# Shaping a nanobody against a DUF2087 domain

The target is a DUF2087 domain-containing protein from Actinomycetota: MSTKDLQVSDVLGRFLVNGRLVSMPAKHARRRIVLDHIAGSFEPGVRYPEAQVNEILRAFHDDYAALRRYLIDGEFLSREDGVYWRSGGTVV

The starting binder is a nanobody: QVQLQESGGGLVQAGGSLRLSCAASGSTVSIINMGWYRQAPGKQREFVAISINGTPVYAGSVKGRFTISRDNAKNTVYLQMNSLEPEDTAVYYCNVMYLLARYWGQGTQVTVSA

Predicted complex (target, then binder):
Amino acid sequence: MSTKDLQVSDVLGRFLVNGRLVSMPAKHARRRIVLDHIAGSFEPGVRYPEAQVNEILRAFHDDYAALRRYLIDGEFLSREDGVYWRSGGTVV
Amino acid sequence: QVQLQESGGGLVQAGGSLRLSCAASGSTVSIINMGWYRQAPGKQREFVAISINGTPVYAGSVKGRFTISRDNAKNTVYLQMNSLEPEDTAVYYCNVMYLLARYWGQGTQVTVSA
Repeated sequence: MSTKDLQVSDVLGRFLVNGRLVSMPAKHARRRIVLDHIAGSFEPGVRYPEAQVNEILRAFHDDYAALRRYLIDGEFLSREDGVYWRSGGTVV
Repeated sequence: QVQLQESGGGLVQAGGSLRLSCAASGSTVSIINMGWYRQAPGKQREFVAISINGTPVYAGSVKGRFTISRDNAKNTVYLQMNSLEPEDTAVYYCNVMYLLARYWGQGTQVTVSA
């Protein structure tokens, strides 16, 4: 494992329990790692209706609307007319 | 490095069933997100199903007909496809995410004849 992989693994292990988000990191760098991980559930080049986004995000946290807002605000996802797509994070 | 091996595609009549498998190897058993996507000729790749740490999520077009499951001891995800329709004809791709890196299988053809 690289040094980067160990750092990612450490952050994910602290903030995800059984794959669910137990708290949002306050530190920006850690928060982006968590959001990047969650955004990984969305494939670049695929279009998702909002209901599908909500179902995927609900697997991570009951307040999926807050998660969706974090992902939009962090530029991991983009949306237009109720349709979402992966636009950021570890995809490039 | 994660390597993926897909199997189970083929030709089936409408109303039939197929079971796809995707075995992940070359890394630890801690692969959390495993899923299936499909692409028909001339169409964009579309989401089919994902297992998020064991929690299944489905595209609306396959909900109730397809079931994703996983065998953690074998690092394998399955897609049971029932009540197949000609519109399900596509190349099906297995996808996994491991430590923010994404891995794809080569794809397996599913053809549903009328």

The site spans helical target residues, including V8, H37, S41 and I56, and loops carrying N18, E43 and V92. Numbering runs sequentially along each chain, without an antibody scheme. All structures and outcomes here are computed predictions, not laboratory measurements. Each round mutates the parent, the best design so far, and is compared with it.

## The CDR loops and the target's helices

Binder I32, in CDR1, has no steady contact with the target. What does I32W do? Predicted affinity increases, and this design becomes the parent. W32 lies against target L12, L16 and H37, while binder F47 gains contact with target I56. The large indole probably covers nonpolar surface that isoleucine cannot reach.

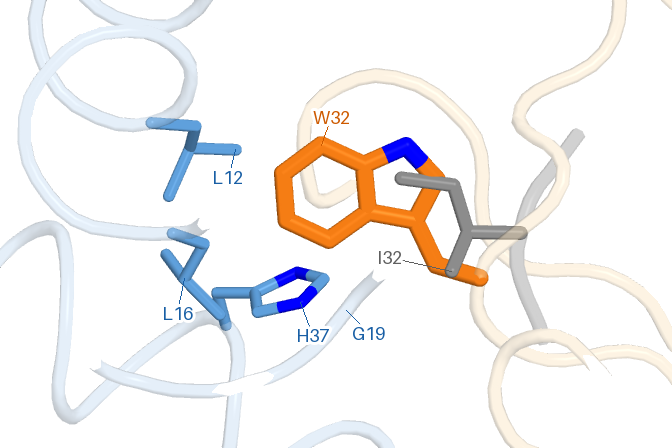
I32W near target L12, L16, G19 and H37, with the old side chain gray, the new one orange and target residues blue. In every panel, a dashed line is a polar contact in that particular model; the text follows the consensus of the predictions, so the two can differ.

In CDR3, L100 nestles among target V8, D36, H37 and T90. How does L100F fare? Predicted affinity falls sharply. F100 keeps only V8 and T90, and binder F47, M97 and L99 each lose a contact. The rigid ring seems to fit poorly where leucine sits.

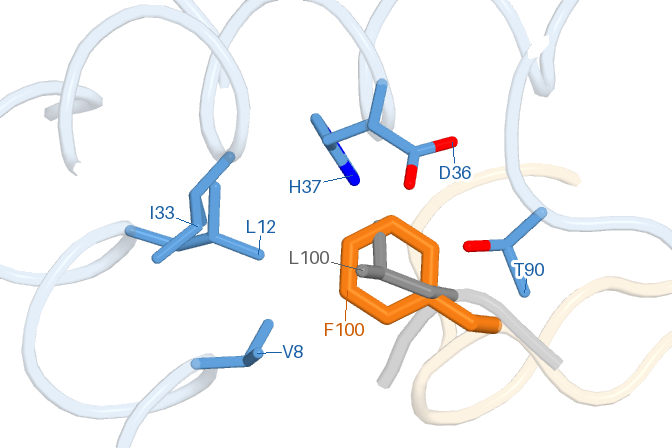
L100F with target V8, D36, H37 and T90.

Binder A59, in CDR2, grazes target Q52. What follows from A59K? The mutation is expected to hurt. K59 finds no steady partner, and binder F47 loses target I56, suggesting a shift in the fit with nothing gained.

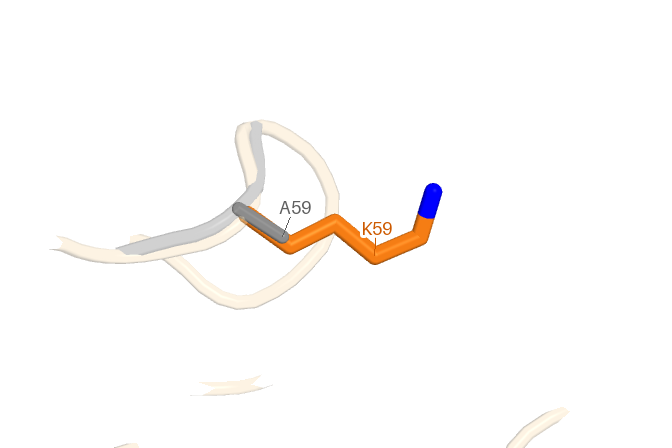
A59K, with the old binder overlaid on the new pose and no target residue close enough to draw.

Binder L99 rests on target D5 and S9. What happens with L99F? Predicted affinity is much lower, and the model cannot place the binder confidently. An aromatic ring may be too bulky against this helix.

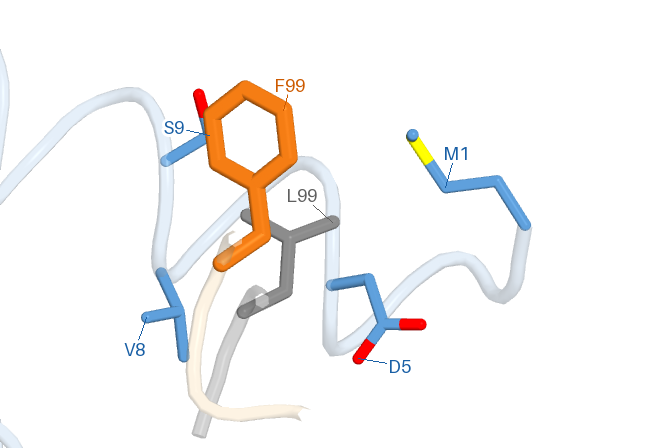
L99F with target M1, D5, V8 and S9.

## CDR2 and neighboring CDR1

Binder N53 touches target N18 and G19, hydrogen-bonding to the N18 backbone. Does N53S change anything? Predicted affinity is about the same, so the parent stays. S53 only brushes those residues, but binder W32 gains contact with N18, perhaps compensating.

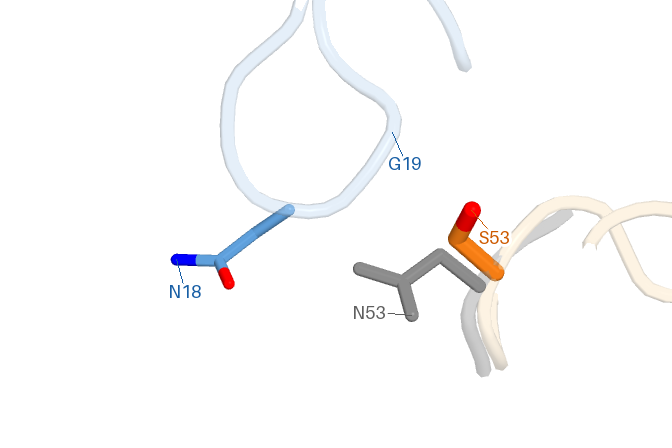
N53S with target N18 and G19.

Binder I50 sits against target S41. What is the effect of I50K? The variant is expected to be a far weaker binder. No reliable pose emerges, plausibly because lysine's charge is costly to bury here.

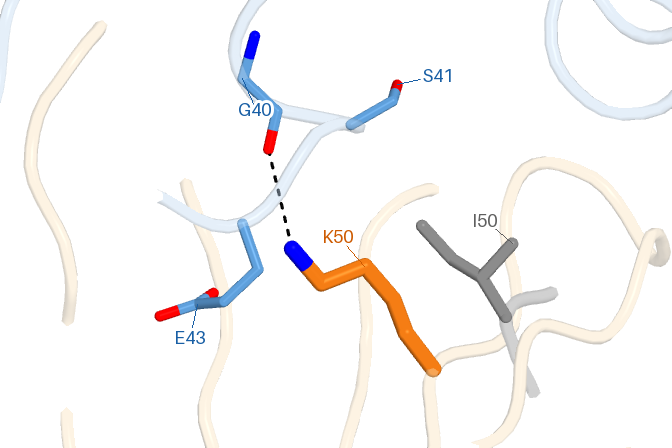
I50K with target G40, S41 and E43.

Binder N33 hydrogen-bonds to target S41. Where does N33L leave the design? Predicted affinity hardly moves, and the parent is kept. L33 just skims target G40 and S41, so the hydrogen bond appears dispensable.

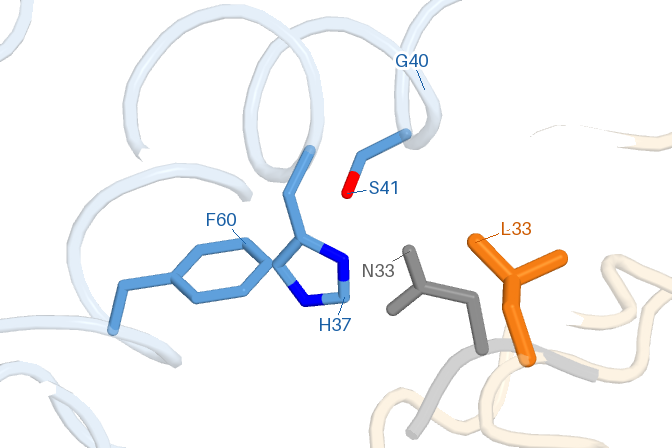
N33L with target H37, G40, S41 and F60.

The backbone of binder Y58 hydrogen-bonds to target Q52. What comes of Y58N? It is expected to be neutral and is not carried forward. N58 keeps the bond, and the backbone of binder G60 adds another to Q52. A main-chain contact probably depends little on the side chain.

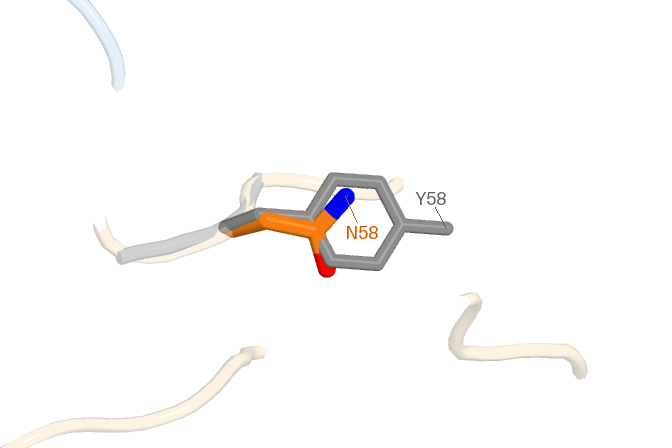
Y58N, with no target residue close enough to draw.

Binder I52 meets target I56, A59 and F60. How does I52S compare? Predicted affinity decreases greatly, and the binder's placement becomes uncertain. Small, polar serine likely leaves this hydrophobic patch poorly covered.

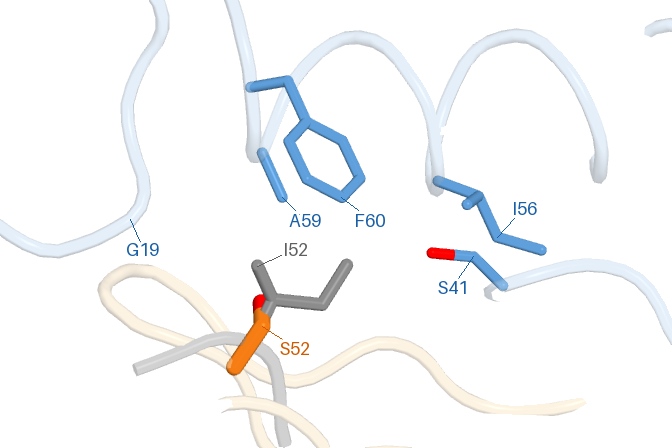
I52S overlaid on the parent's pose, with target I56, A59 and F60.

Binder T55 leans on target A59. What does T55V bring? It is expected to hurt badly. V55 still touches A59, and binder W32 gains target G19, so the contacts do not explain the loss. Since valine replaces a hydroxyl with a methyl, polarity may matter here.

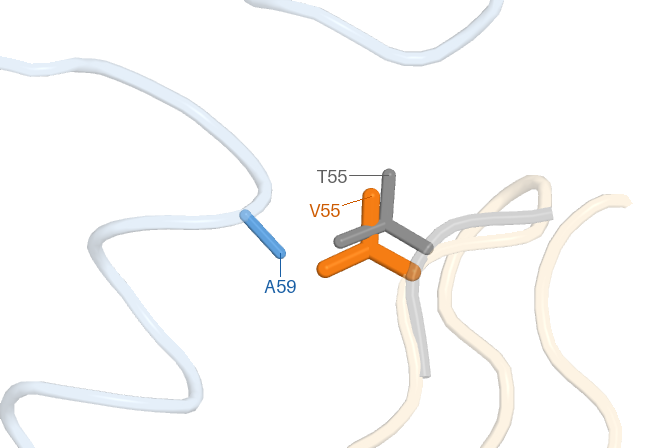
T55V with target A59.

## Across the binding face

Binder W32 covers target L12, L16 and H37. What about W32Y? Predicted affinity is lower. Y32 makes no lasting contact, and binder F47 loses target I56. Like isoleucine, tyrosine apparently lacks the breadth to span this patch.

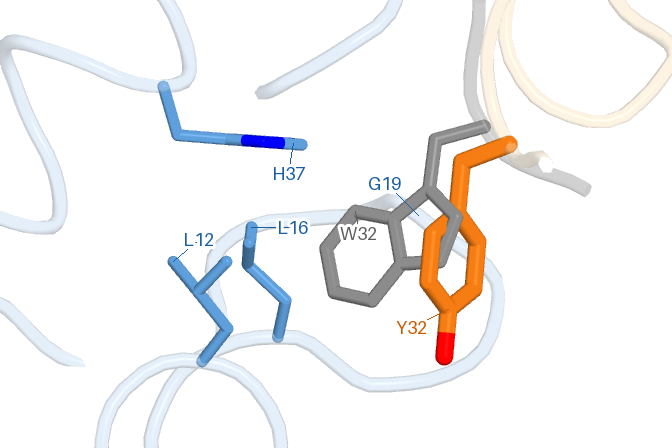
W32Y with target L12, L16, G19 and H37.

Binder R102 forms a salt bridge with target E43 and hydrogen bonds with the G40 and V92 backbones, while lying near positively charged target R86. What does R102T do? Predicted affinity is essentially unchanged, and the parent stands. T102 only grazes target G40, E43 and V92, while the backbone of binder L99 gains a hydrogen bond to target H37. That bond and relief from charge repulsion may offset the losses.

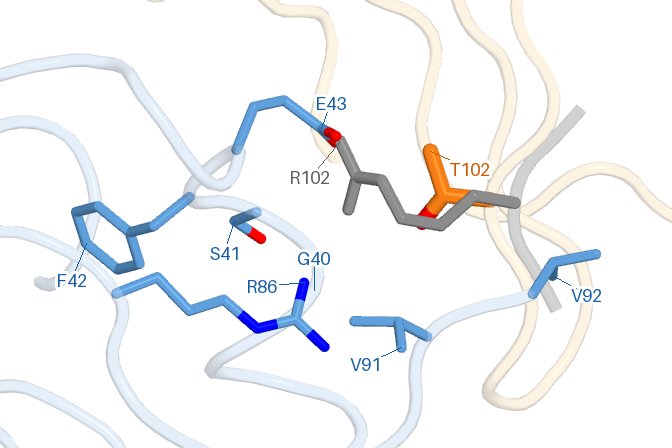
R102T with target G40, E43, R86 and V92.

Binder V57 lies on target E55 and I56. How does V57I turn out? Predicted affinity drops steeply. I57 touches the same residues, but binder F47 loses target I56. The extra carbon may nudge the surfaces apart, though the contacts say little about why the loss is so large.

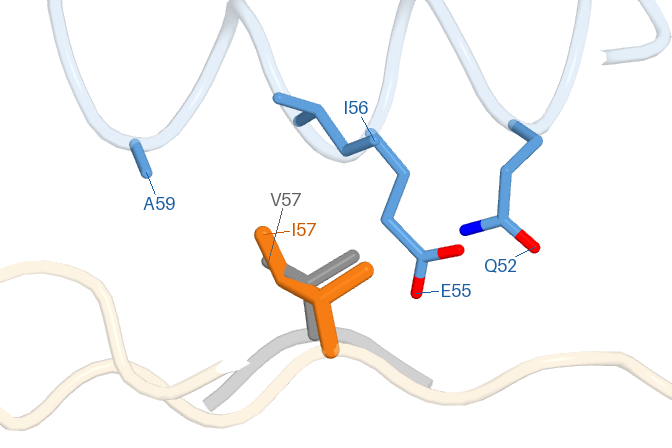
V57I with target Q52, E55, I56 and A59.

Binder T55 has target A59 as its partner. What follows from T55R? Predicted affinity is higher, making this the new parent. R55 keeps A59, hydrogen-bonds to the target's N18 backbone and lies along target R20. These additions presumably outweigh repulsion between the arginines. Together with T55V, this suggests the position favors a side chain that can hydrogen-bond.

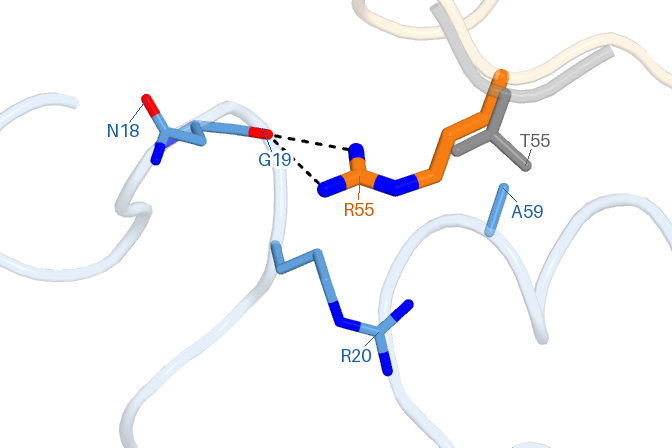
T55R with target N18, G19, R20 and A59.

## The target's C-terminal tail and the surface facing CDR2

Binder A101 is in light contact with target V92. What happens with A101G? Predicted affinity holds level, and the parent is retained. G101 brushes V92 just as lightly, so the methyl group probably contributes little.

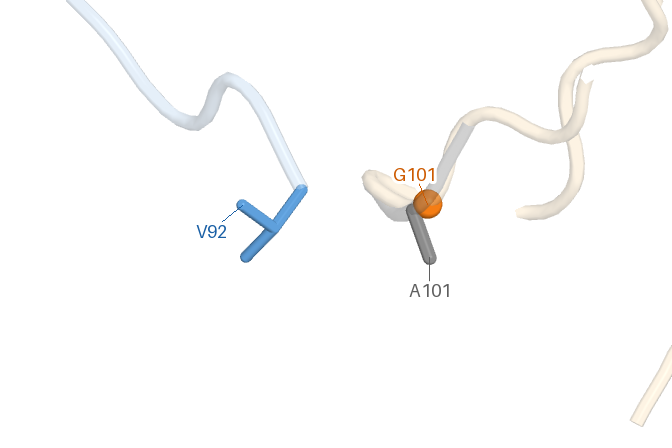
A101G with target V92.

Binder R102 still engages target G40, E43 and V92, close to R86. How does R102N fare? This is expected to be a much weaker binder, with no dependable pose. Threonine also gives up the salt bridge yet is tolerated in the earlier parent, so lost charge alone is an unlikely explanation. The cause remains unclear.

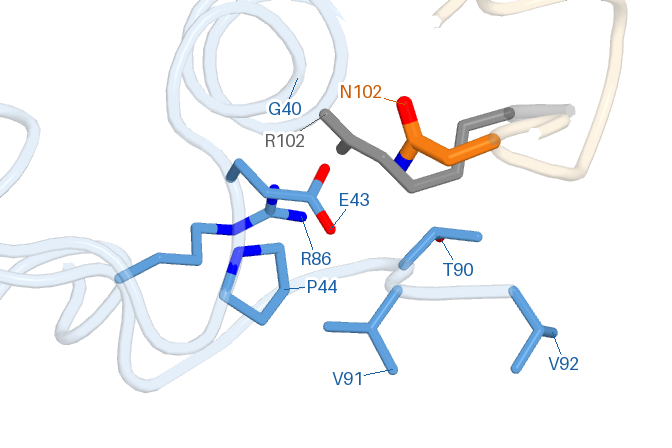
R102N overlaid on the parent's pose, with target G40, E43, R86 and V92.

Binder N53 sits at target N18 and G19, bonded to the N18 backbone. What is the effect of N53K? Predicted affinity decreases sharply, and the model settles on no convincing arrangement. Since serine is tolerated, lysine's length or charge is the likelier problem, especially with binder R55 and target R20 nearby.

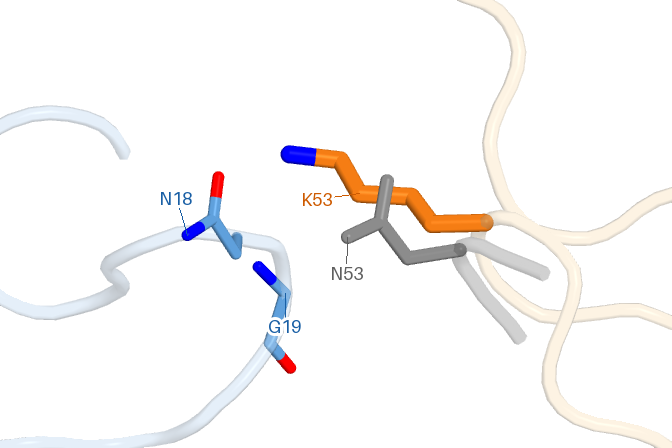
N53K overlaid on the parent's pose, with target N18 and G19.

Binder I52 now contacts target A59 and F60. What does I52M do? The mutation is expected to hurt severely and leaves the pose unresolved. Considered alongside serine, flexible methionine suggests that this patch needs isoleucine's branched shape as well as its hydrophobicity.

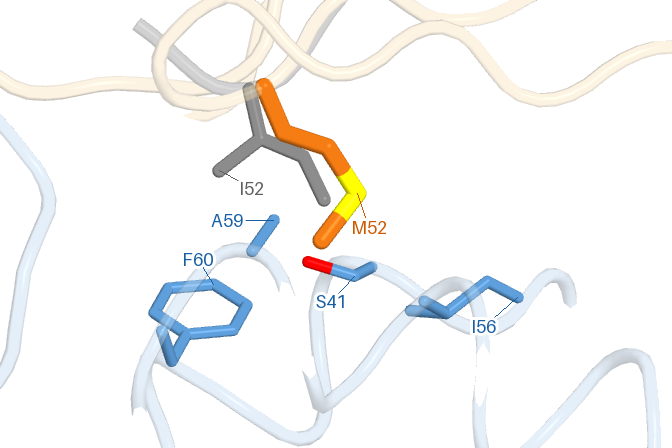
I52M with target S41, I56, A59 and F60.

## The whole interface

The best design carries I32W and T55R. Its interface is confidently modelled, and its predicted affinity is much higher than the starting design's.

Its sequence is: QVQLQESGGGLVQAGGSLRLSCAASGSTVSIWNMGWYRQAPGKQREFVAISINGRPVYAGSVKGRFTISRDNAKNTVYLQMNSLEPEDTAVYYCNVMYLLARYWGQGTQVTVSA

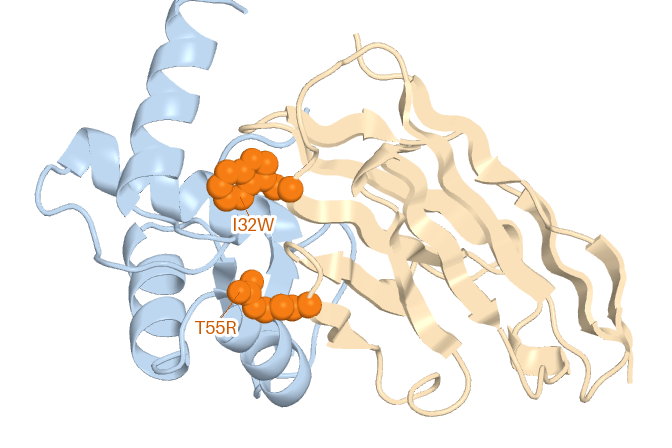
The final complex, with the target pale blue, the binder pale orange and the side chains that differ from the start as orange spheres.

The predictions favor a broad tryptophan at binder position 32, against target L16, G19 and H37, and a long hydrogen-bond donor, arginine, at 55, reaching the target's N18 backbone. They also favor closely fitted aliphatic side chains on the target's helices: binder I50 on S41, I52 on A59 and F60, V57 on E55 and I56, and L99 and L100 around V8. Binder position 53 suits a small, neutral polar residue, while 102 accepts arginine or threonine. Positions 33, 58 and 101 tolerate the one substitution tried at each.

On the binder, the predictions argue against phenylalanine at 99 or 100, lysine at 50, 53 or 59, serine or methionine at 52, and asparagine at 102. Even the conservative-looking W32Y, T55V and V57I are expected to weaken binding, so chemical similarity is no guarantee of fit on this surface.